# An antibody Fv against a bacterial restriction endonuclease

The starting design is an antibody Fv whose loops rest across strands, loops and helices of its target, a bacterial restriction endonuclease.

Target: MKFVTSFKIGQVVSNNDIVSEFKVGNMGGMRRSLTTGTLVIIADHTKSLYDDKYYNQEIHYTGMGKYGDQVLKSQNRTLAESNTNGVEVHLFEVFEPKKYTYQGIVKLVDEPYQEVQKDENKIPRKVWIFPLKKIQYIEEK

Starting design: VH: QVQLVQSGAEVKKPGASVKVSCKAFGYTFTLSYIHWVRQAPGQGLEWVGWIAGALGNTRYAQKFQGRVTMTRDTSISTAYMELSRLRSDDTAVYYCARRQRLGHTRAIYYWGQGTMVTVSS VL: DIQMTQSPSSVSASVGDRVTIACQASQSVDIYLNWYQQRPGKAPQLLIYKASNLASGVPSRFSGSGSGTDFTLTINSLQPEDFATYYCQQYDDMRYTFGGGTKLEIK

Folding the sequences together gives this model.
Amino acid sequence: MKFVTSFKIGQVVSNNDIVSEFKVGNMGGMRRSLTTGTLVIIADHTKSLYDDKYYNQEIHYTGMGKYGDQVLKSQNRTLAESNTNGVEVHLFEVFEPKKYTYQGIVKLVDEPYQEVQKDENKIPRKVWIFPLKKIQYIEEK
Amino acid sequence: QVQLVQSGAEVKKPGASVKVSCKAFGYTFTLSYIHWVRQAPGQGLEWVGWIAGALGNTRYAQKFQGRVTMTRDTSISTAYMELSRLRSDDTAVYYCARRQRLGHTRAIYYWGQGTMVTVSS
Amino acid sequence: DIQMTQSPSSVSASVGDRVTIACQASQSVDIYLNWYQQRPGKAPQLLIYKASNLASGVPSRFSGSGSGTDFTLTINSLQPEDFATYYCQQYDDMRYTFGGGTKLEIK
């Protein structure tokens, strides 16, 4: 069965709308659903501590893990394997609290890498960075 | 310095398998993918596939799907490529290789010394 | 898989000449096209990444251009060390394809 969302690119939805549509949990920046075969990722620009960077129409998305060195487990693993595991990744961006803008499907377009970022207590740790590109910016086939 | 050191030359008969190793030095093995590229004598370069150092997931060129298996052992920083059901046209130098760490190039930069695999009857 | 067509397959030239090598992809690869130089008996070395950026230590007589499907490598004022084989290489969806190579020989 192939999952197809009813959301349009640019549509603003609530957290509950995401949960209902994608059959995912209601918390966290990365939310996996086995039912829909999807991973929902949320880039929340209302938080001052996150530094998701845009390069050549790519979002370099920071992995899960608030403290200590991040590891490639759970949803970090799902995203790291997303070119080979059949999981479709859907991006939402938050520019205002509680408002999630659907940005469509993204694909991992380069090898994940690590960098040092400070946690919310200003303690340096290694994070995983995932280079993602919206599917509309990838050549249609 | 980053260095990739490969196992020695192999001579095999058609129908056999070969397993080439690639030991990584000078970086944290789990931070990068290892690519495999081959070159038959007098011929061009041919990408075989990659394996992720951290998770061991793989992607293979379509031509090799079903005959190649890539693995790694993170405890000894070593990647392996196994090619099965060898044919004479698999005779080639097999390179392991790696991208630059600072990662906007999408280009292979570090190369092993190559492993000659000869398939002959 | 994307097909890469590289032309010419060989070219003879003299020191001081200007040479242009072409690479064509069967579908767009945006700017993710790289060029490599391979001297006999050696592993390839990166010359140009993302169509036009010189790799570290590469002389300015090398240049690359193009986007989409059509790319060129230009070598101005050939030097003796430039006689080698040149490969283009594309990247798409984390898959890599090399062109067939262009052998640059001394005339």

Every structure and binding change here is computed, and none is confirmed by measurement. Numbering runs sequentially along each chain. I mark antibody residues VH or VL, and unmarked residues belong to the target.

Around the target's acidic pair, Asp110 and Glu111, sit VH Tyr33, VH His35, VH Arg99, VH Arg106 and VL Met94. VH Leu31 lies against Trp128, VH Leu55 meets Leu72, and aspartates in VL face the target's lysines.

## 1. VL p.Tyr32Thr

The VL p.Tyr32Thr variant is predicted to lose affinity. The tyrosine hydrogen-bonds to Glu58, and threonine is probably too short to do so, though the variant cannot be placed reliably enough to tell. The starting design remains the incumbent, our best so far.

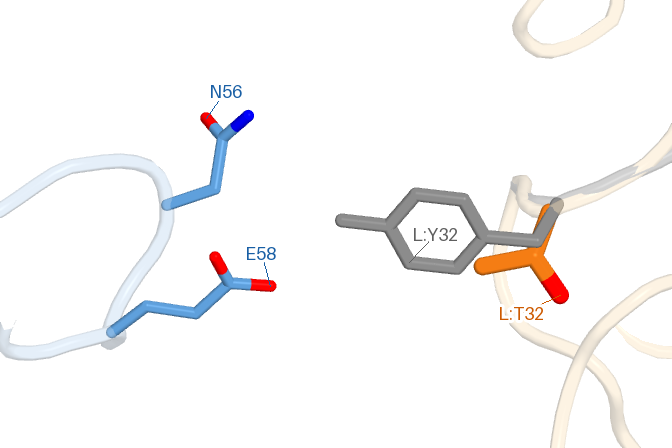
VL p.Tyr32Thr is overlaid on the earlier pose near Asn56 and Glu58, with the old side chain gray, the new orange and target residues blue. These views use one predicted model apiece and draw its polar contacts as dashes; the text counts only contacts that most of the models share.

## 2. VL p.Asp92Leu

With VL p.Asp92Leu, the modelled complex is far tighter than the incumbent's. A salt bridge to Lys141 gives way to packing against Ile138, and VL Tyr32 settles against Lys133. Covering a hydrophobic side chain may be worth more here than pairing charges. We carry the leucine forward.

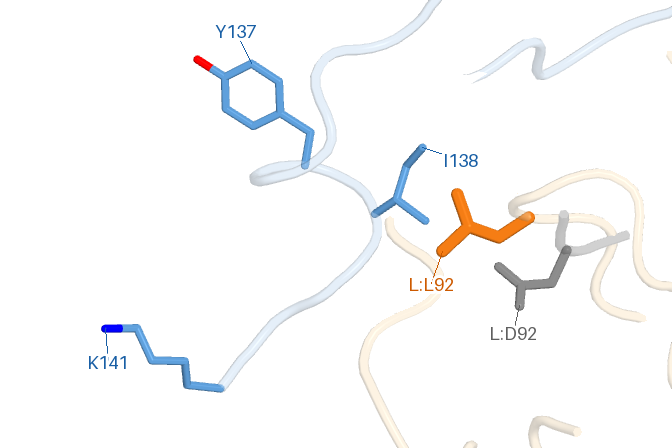
VL p.Asp92Leu is shown with Tyr137, Ile138 and Lys141.

## 3. VH p.Asn57Ser

The VH p.Asn57Ser variant performs far worse than the incumbent in the predictions. Asparagine lies against Glu81 and hydrogen-bonds to Thr84, whereas serine only grazes Glu81. It is still polar, but apparently lacks the reach.

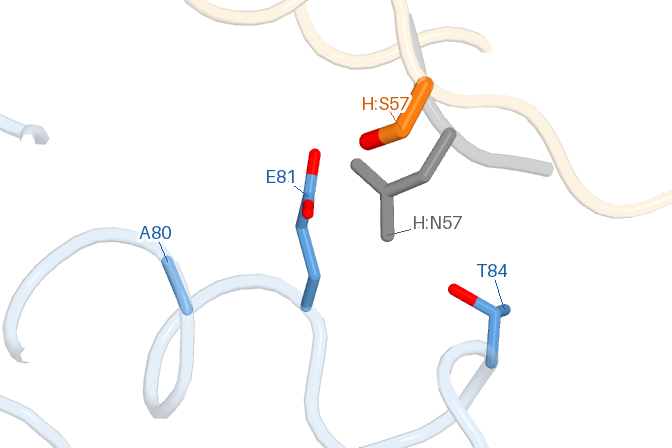
VH p.Asn57Ser is shown with Ala80, Glu81 and Thr84.

## 4. VH p.Trp50Thr and VH p.Arg106His

The mutant combining VH p.Trp50Thr and VH p.Arg106His is expected to bind less avidly than the incumbent. Threonine loses the tryptophan's faint contact with Thr84. Histidine trades salt bridges to Glu58 and Asp110 for a backbone hydrogen bond to Asp110 and packing against Tyr113. Contacts shift elsewhere too, and I cannot divide the blame.

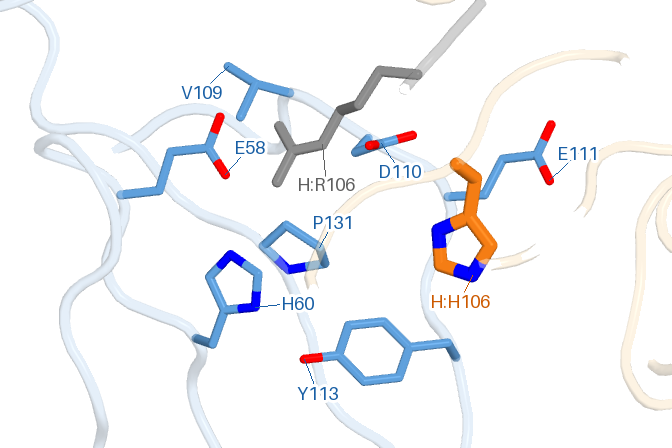
VH p.Arg106His is shown with neighbours including Glu58, Asp110 and Tyr113.

## 5. VH p.Arg106Ser

I'd call VH p.Arg106Ser a predicted winner. The arginine's salt bridges go, but serine hydrogen-bonds to Asp110 through both backbone and side chain. A small polar group may fit this spot at less cost than a long, flexible one. Serine joins the incumbent.

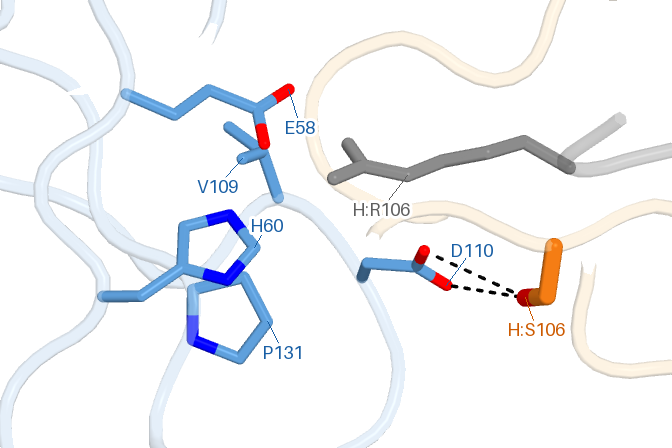
VH p.Arg106Ser is shown with neighbours including Glu58, Val109 and Asp110.

## 6. VH p.Ser32His

The computed binding call for VH p.Ser32His is essentially no change. Either residue only brushes Glu111, so the ring seems to add little. The incumbent stands.

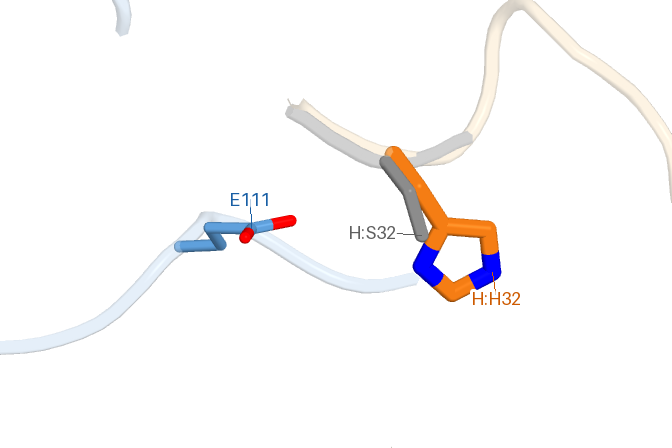
VH p.Ser32His is shown beside Glu111.

## 7. VH p.Ser32His and VH p.Thr58Ala

The variant pairing VH p.Ser32His with VH p.Thr58Ala is predicted to gain affinity. The two sites still only skim Glu111 and Thr84, respectively. Elsewhere, VH Trp50 gains packing against Asn83 and VH Asn57 against Thr84, while VL Asp93 loses a hydrogen bond to Asn83.

Since histidine alone is neutral, alanine seems to matter, by itself or in partnership, perhaps by letting its loop settle. Both mutations go forward.

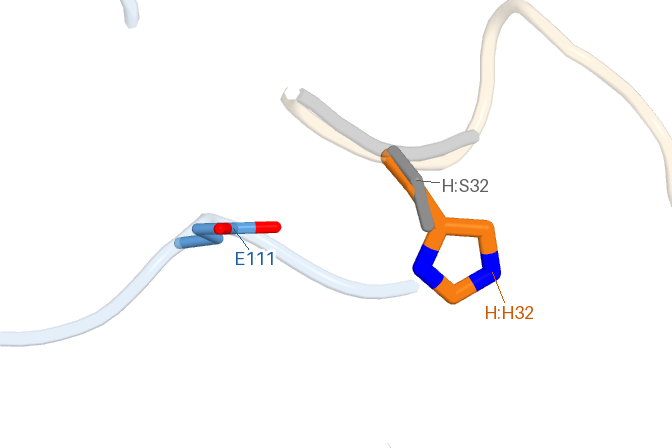
VH p.Ser32His, one mutation of the pair, is shown beside Glu111.

## 8. VH p.Asn57Leu and VL p.Leu92Trp

With VH p.Asn57Leu and VL p.Leu92Trp, the modelled complex is looser than the incumbent's. The new VH leucine keeps the packing but cannot hydrogen-bond to Thr84. The tryptophan leaves Ile138 for Lys107, Val109, Lys133 and Ile135. Either could be responsible, and touching more residues evidently guarantees nothing.

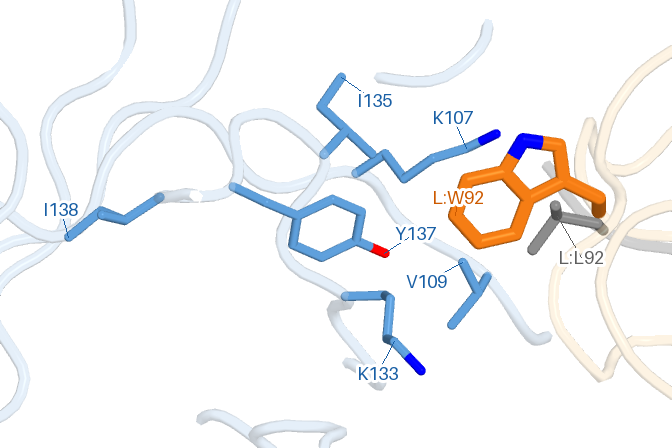
VL p.Leu92Trp is shown with neighbours including Val109, Ile135 and Ile138.

## 9. VL p.Met94Val

The VL p.Met94Val variant is predicted to perform worse than the incumbent. Methionine stretches across Asn83, Val109, Asp110 and Glu111, while the short, branched valine reaches only Asn83. VL Asp93 also loses its salt bridge to Lys107. I suspect that uncovering the target's acidic loop is costly.

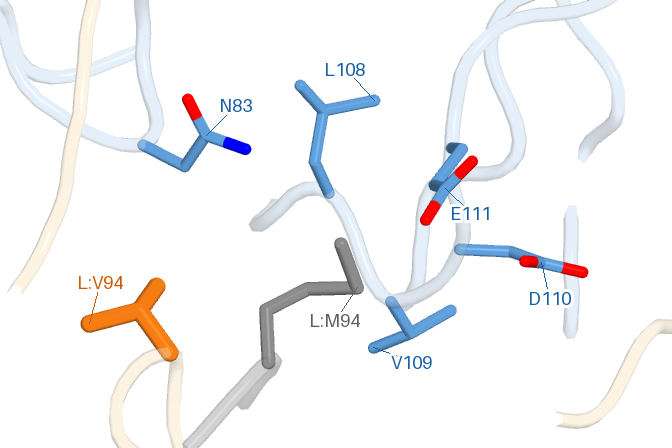
VL p.Met94Val is shown with Asn83 and Leu108 through Glu111.

## 10. VL p.Ser28Asn

The VL p.Ser28Asn mutant is expected to bind much as the incumbent does. Serine makes glancing contact with Ile138, Glu140 and Lys141, and asparagine with Ile138 alone. The position looks peripheral, and serine stays.

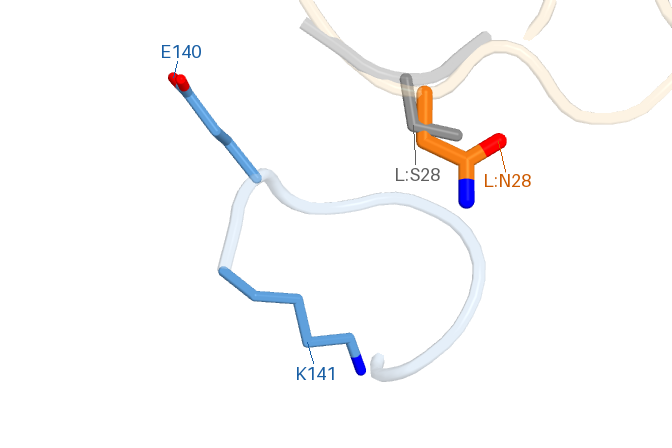
VL p.Ser28Asn is shown with Glu140 and Lys141.

## 11. VL p.Asp30Thr

I'd call VL p.Asp30Thr neutral for predicted binding. The salt bridge to Lys133 disappears, leaving slight contact with Lys133 and Tyr137. That charge pair may barely repay the cost of shedding water. We keep aspartate.

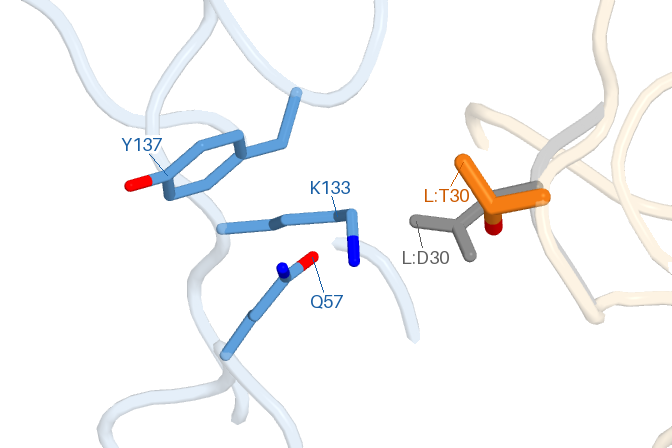
VL p.Asp30Thr is shown with Gln57, Lys133 and Tyr137.

## 12. VH p.Arg99Leu

The computed binding call for VH p.Arg99Leu is about even. Leucine still rests against Glu111 but forfeits the salt bridges to it and Asp110. VH His35 loses its hydrogen bond to Glu111 while VH His32 gains one, which may partly compensate. Arginine remains.

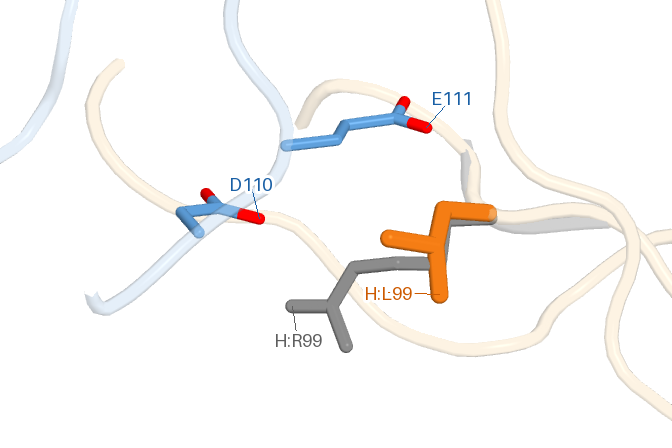
VH p.Arg99Leu is shown with Asp110 and Glu111.

## 13. VL p.Met94Leu

The VL p.Met94Leu variant is predicted to keep roughly the incumbent's affinity. Leucine lets go of Asn83 and Glu111 but, unlike valine, still covers Val109 and Asp110, suggesting that these are the more valuable contacts. Methionine stays.

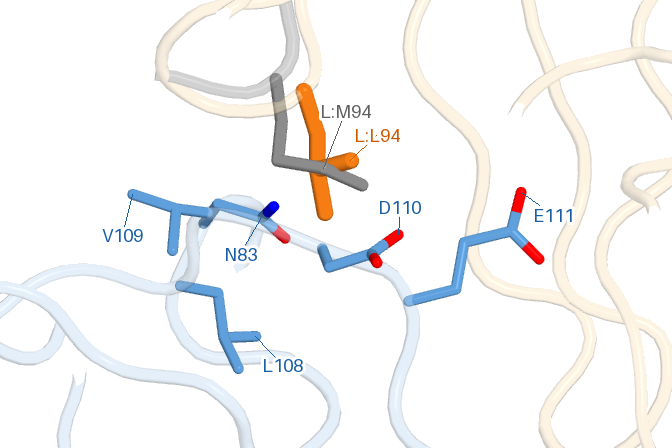
VL p.Met94Leu is shown with Asn83 and Leu108 through Glu111.

## 14. VL p.Tyr32Lys

With VL p.Tyr32Lys, the modelled complex is less tight than the incumbent's. Tyrosine hydrogen-bonds to Glu58 and presses against Glu58, Val109 and Lys133. Lysine offers a salt bridge to Glu58 and a hydrogen bond to the Val109 backbone, but the ring's packing goes, and VL Lys50 loses its own bridge to Glu58. Taken with the threonine result, this suggests a site suited to a ring with a polar tip.

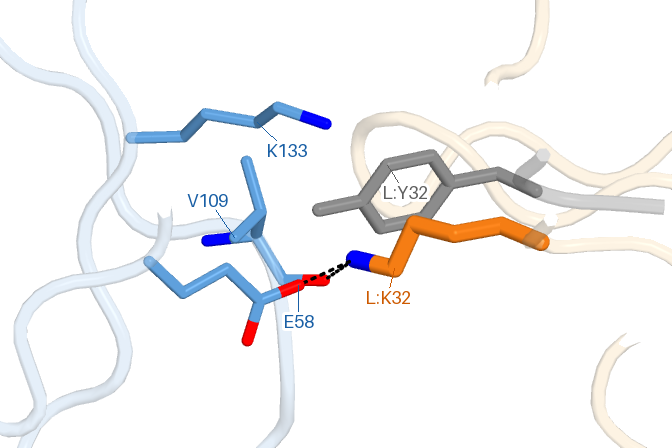
VL p.Tyr32Lys is shown with Glu58, Val109 and Lys133.

## 15. VH p.Ser106Tyr and VL p.Asp30Asn

The variant with VH p.Ser106Tyr and VL p.Asp30Asn performs far worse than the incumbent in the predictions. Tyrosine leans on Asp110 and Tyr113 but lacks serine's hydrogen bonds. Asparagine exchanges the Lys133 salt bridge for hydrogen bonds to Lys133 and the Tyr137 backbone. Because VL position 30 tolerates threonine, I suspect the bulky tyrosine, though neither mutation is tested alone.

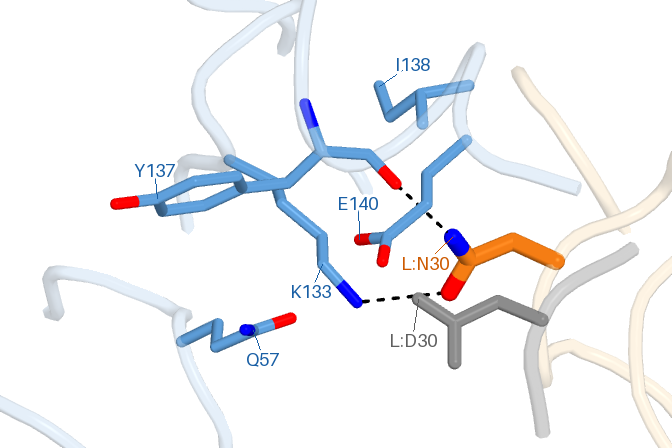
VL p.Asp30Asn is shown with neighbours including Lys133 and Tyr137.

## 16. VH p.His104Val

The VH p.His104Val mutant is expected to bind about as avidly as the incumbent. Histidine sits against Tyr55, and valine against both Tyr55 and His60, so simple packing seems sufficient. We keep histidine.

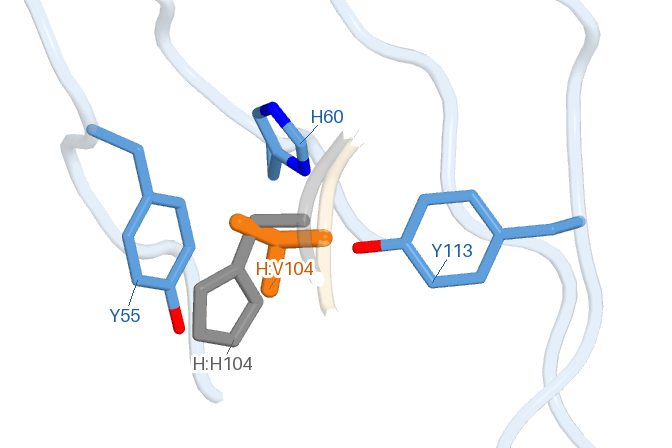
VH p.His104Val is shown with Tyr55, His60 and Tyr113.

## What the predictions favor

The best design combines VL p.Asp92Leu, VH p.Arg106Ser, VH p.Ser32His and VH p.Thr58Ala. It is predicted to bind far better than the start, with a confidently modelled interface.

Final design: VH: QVQLVQSGAEVKKPGASVKVSCKAFGYTFTLHYIHWVRQAPGQGLEWVGWIAGALGNARYAQKFQGRVTMTRDTSISTAYMELSRLRSDDTAVYYCARRQRLGHTSAIYYWGQGTMVTVSS VL: DIQMTQSPSSVSASVGDRVTIACQASQSVDIYLNWYQQRPGKAPQLLIYKASNLASGVPSRFSGSGSGTDFTLTINSLQPEDFATYYCQQYLDMRYTFGGGTKLEIK

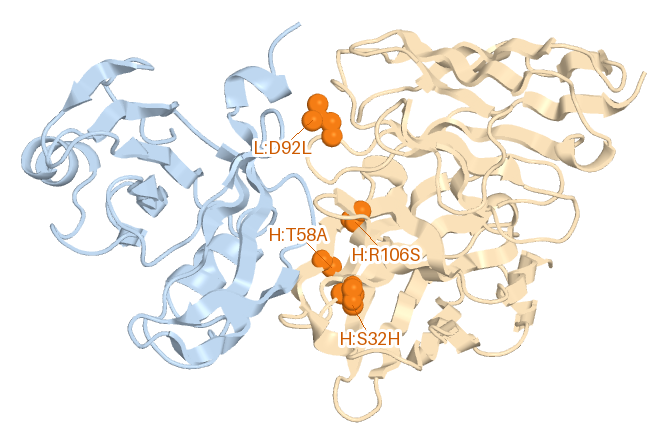
The final complex has the target in pale blue, the antibody in pale orange and side chains that differ from the start as orange spheres.

At the target's loop from Val109 to Glu111, the predictions favor a small hydrogen-bonding residue at VH 106 and a hydrophobic one with enough reach, methionine or leucine, at VL 94. VH Tyr33 and VH His35 also hold this loop, and VH Leu31 and VH Leu55 supply packing elsewhere, but none of those four is varied.

Beyond that loop, the predictions favor leucine at VL 92 against Ile138, tyrosine at VL 32 against Glu58, and asparagine at VH 57 reaching Thr84. They also prefer VH His32 and VH Ala58 as a pair.

They argue against shortening VH 57, placing valine at VL 94, removing the ring at VL 32 and, less certainly, adding a ring at VH 106. VL 28, VL 30, VH 99 and VH 104 each tolerate a substitution. Charged as this surface is, several salt bridges appear dispensable, and the predictions more consistently favor fitted packing and well-placed hydrogen bonds.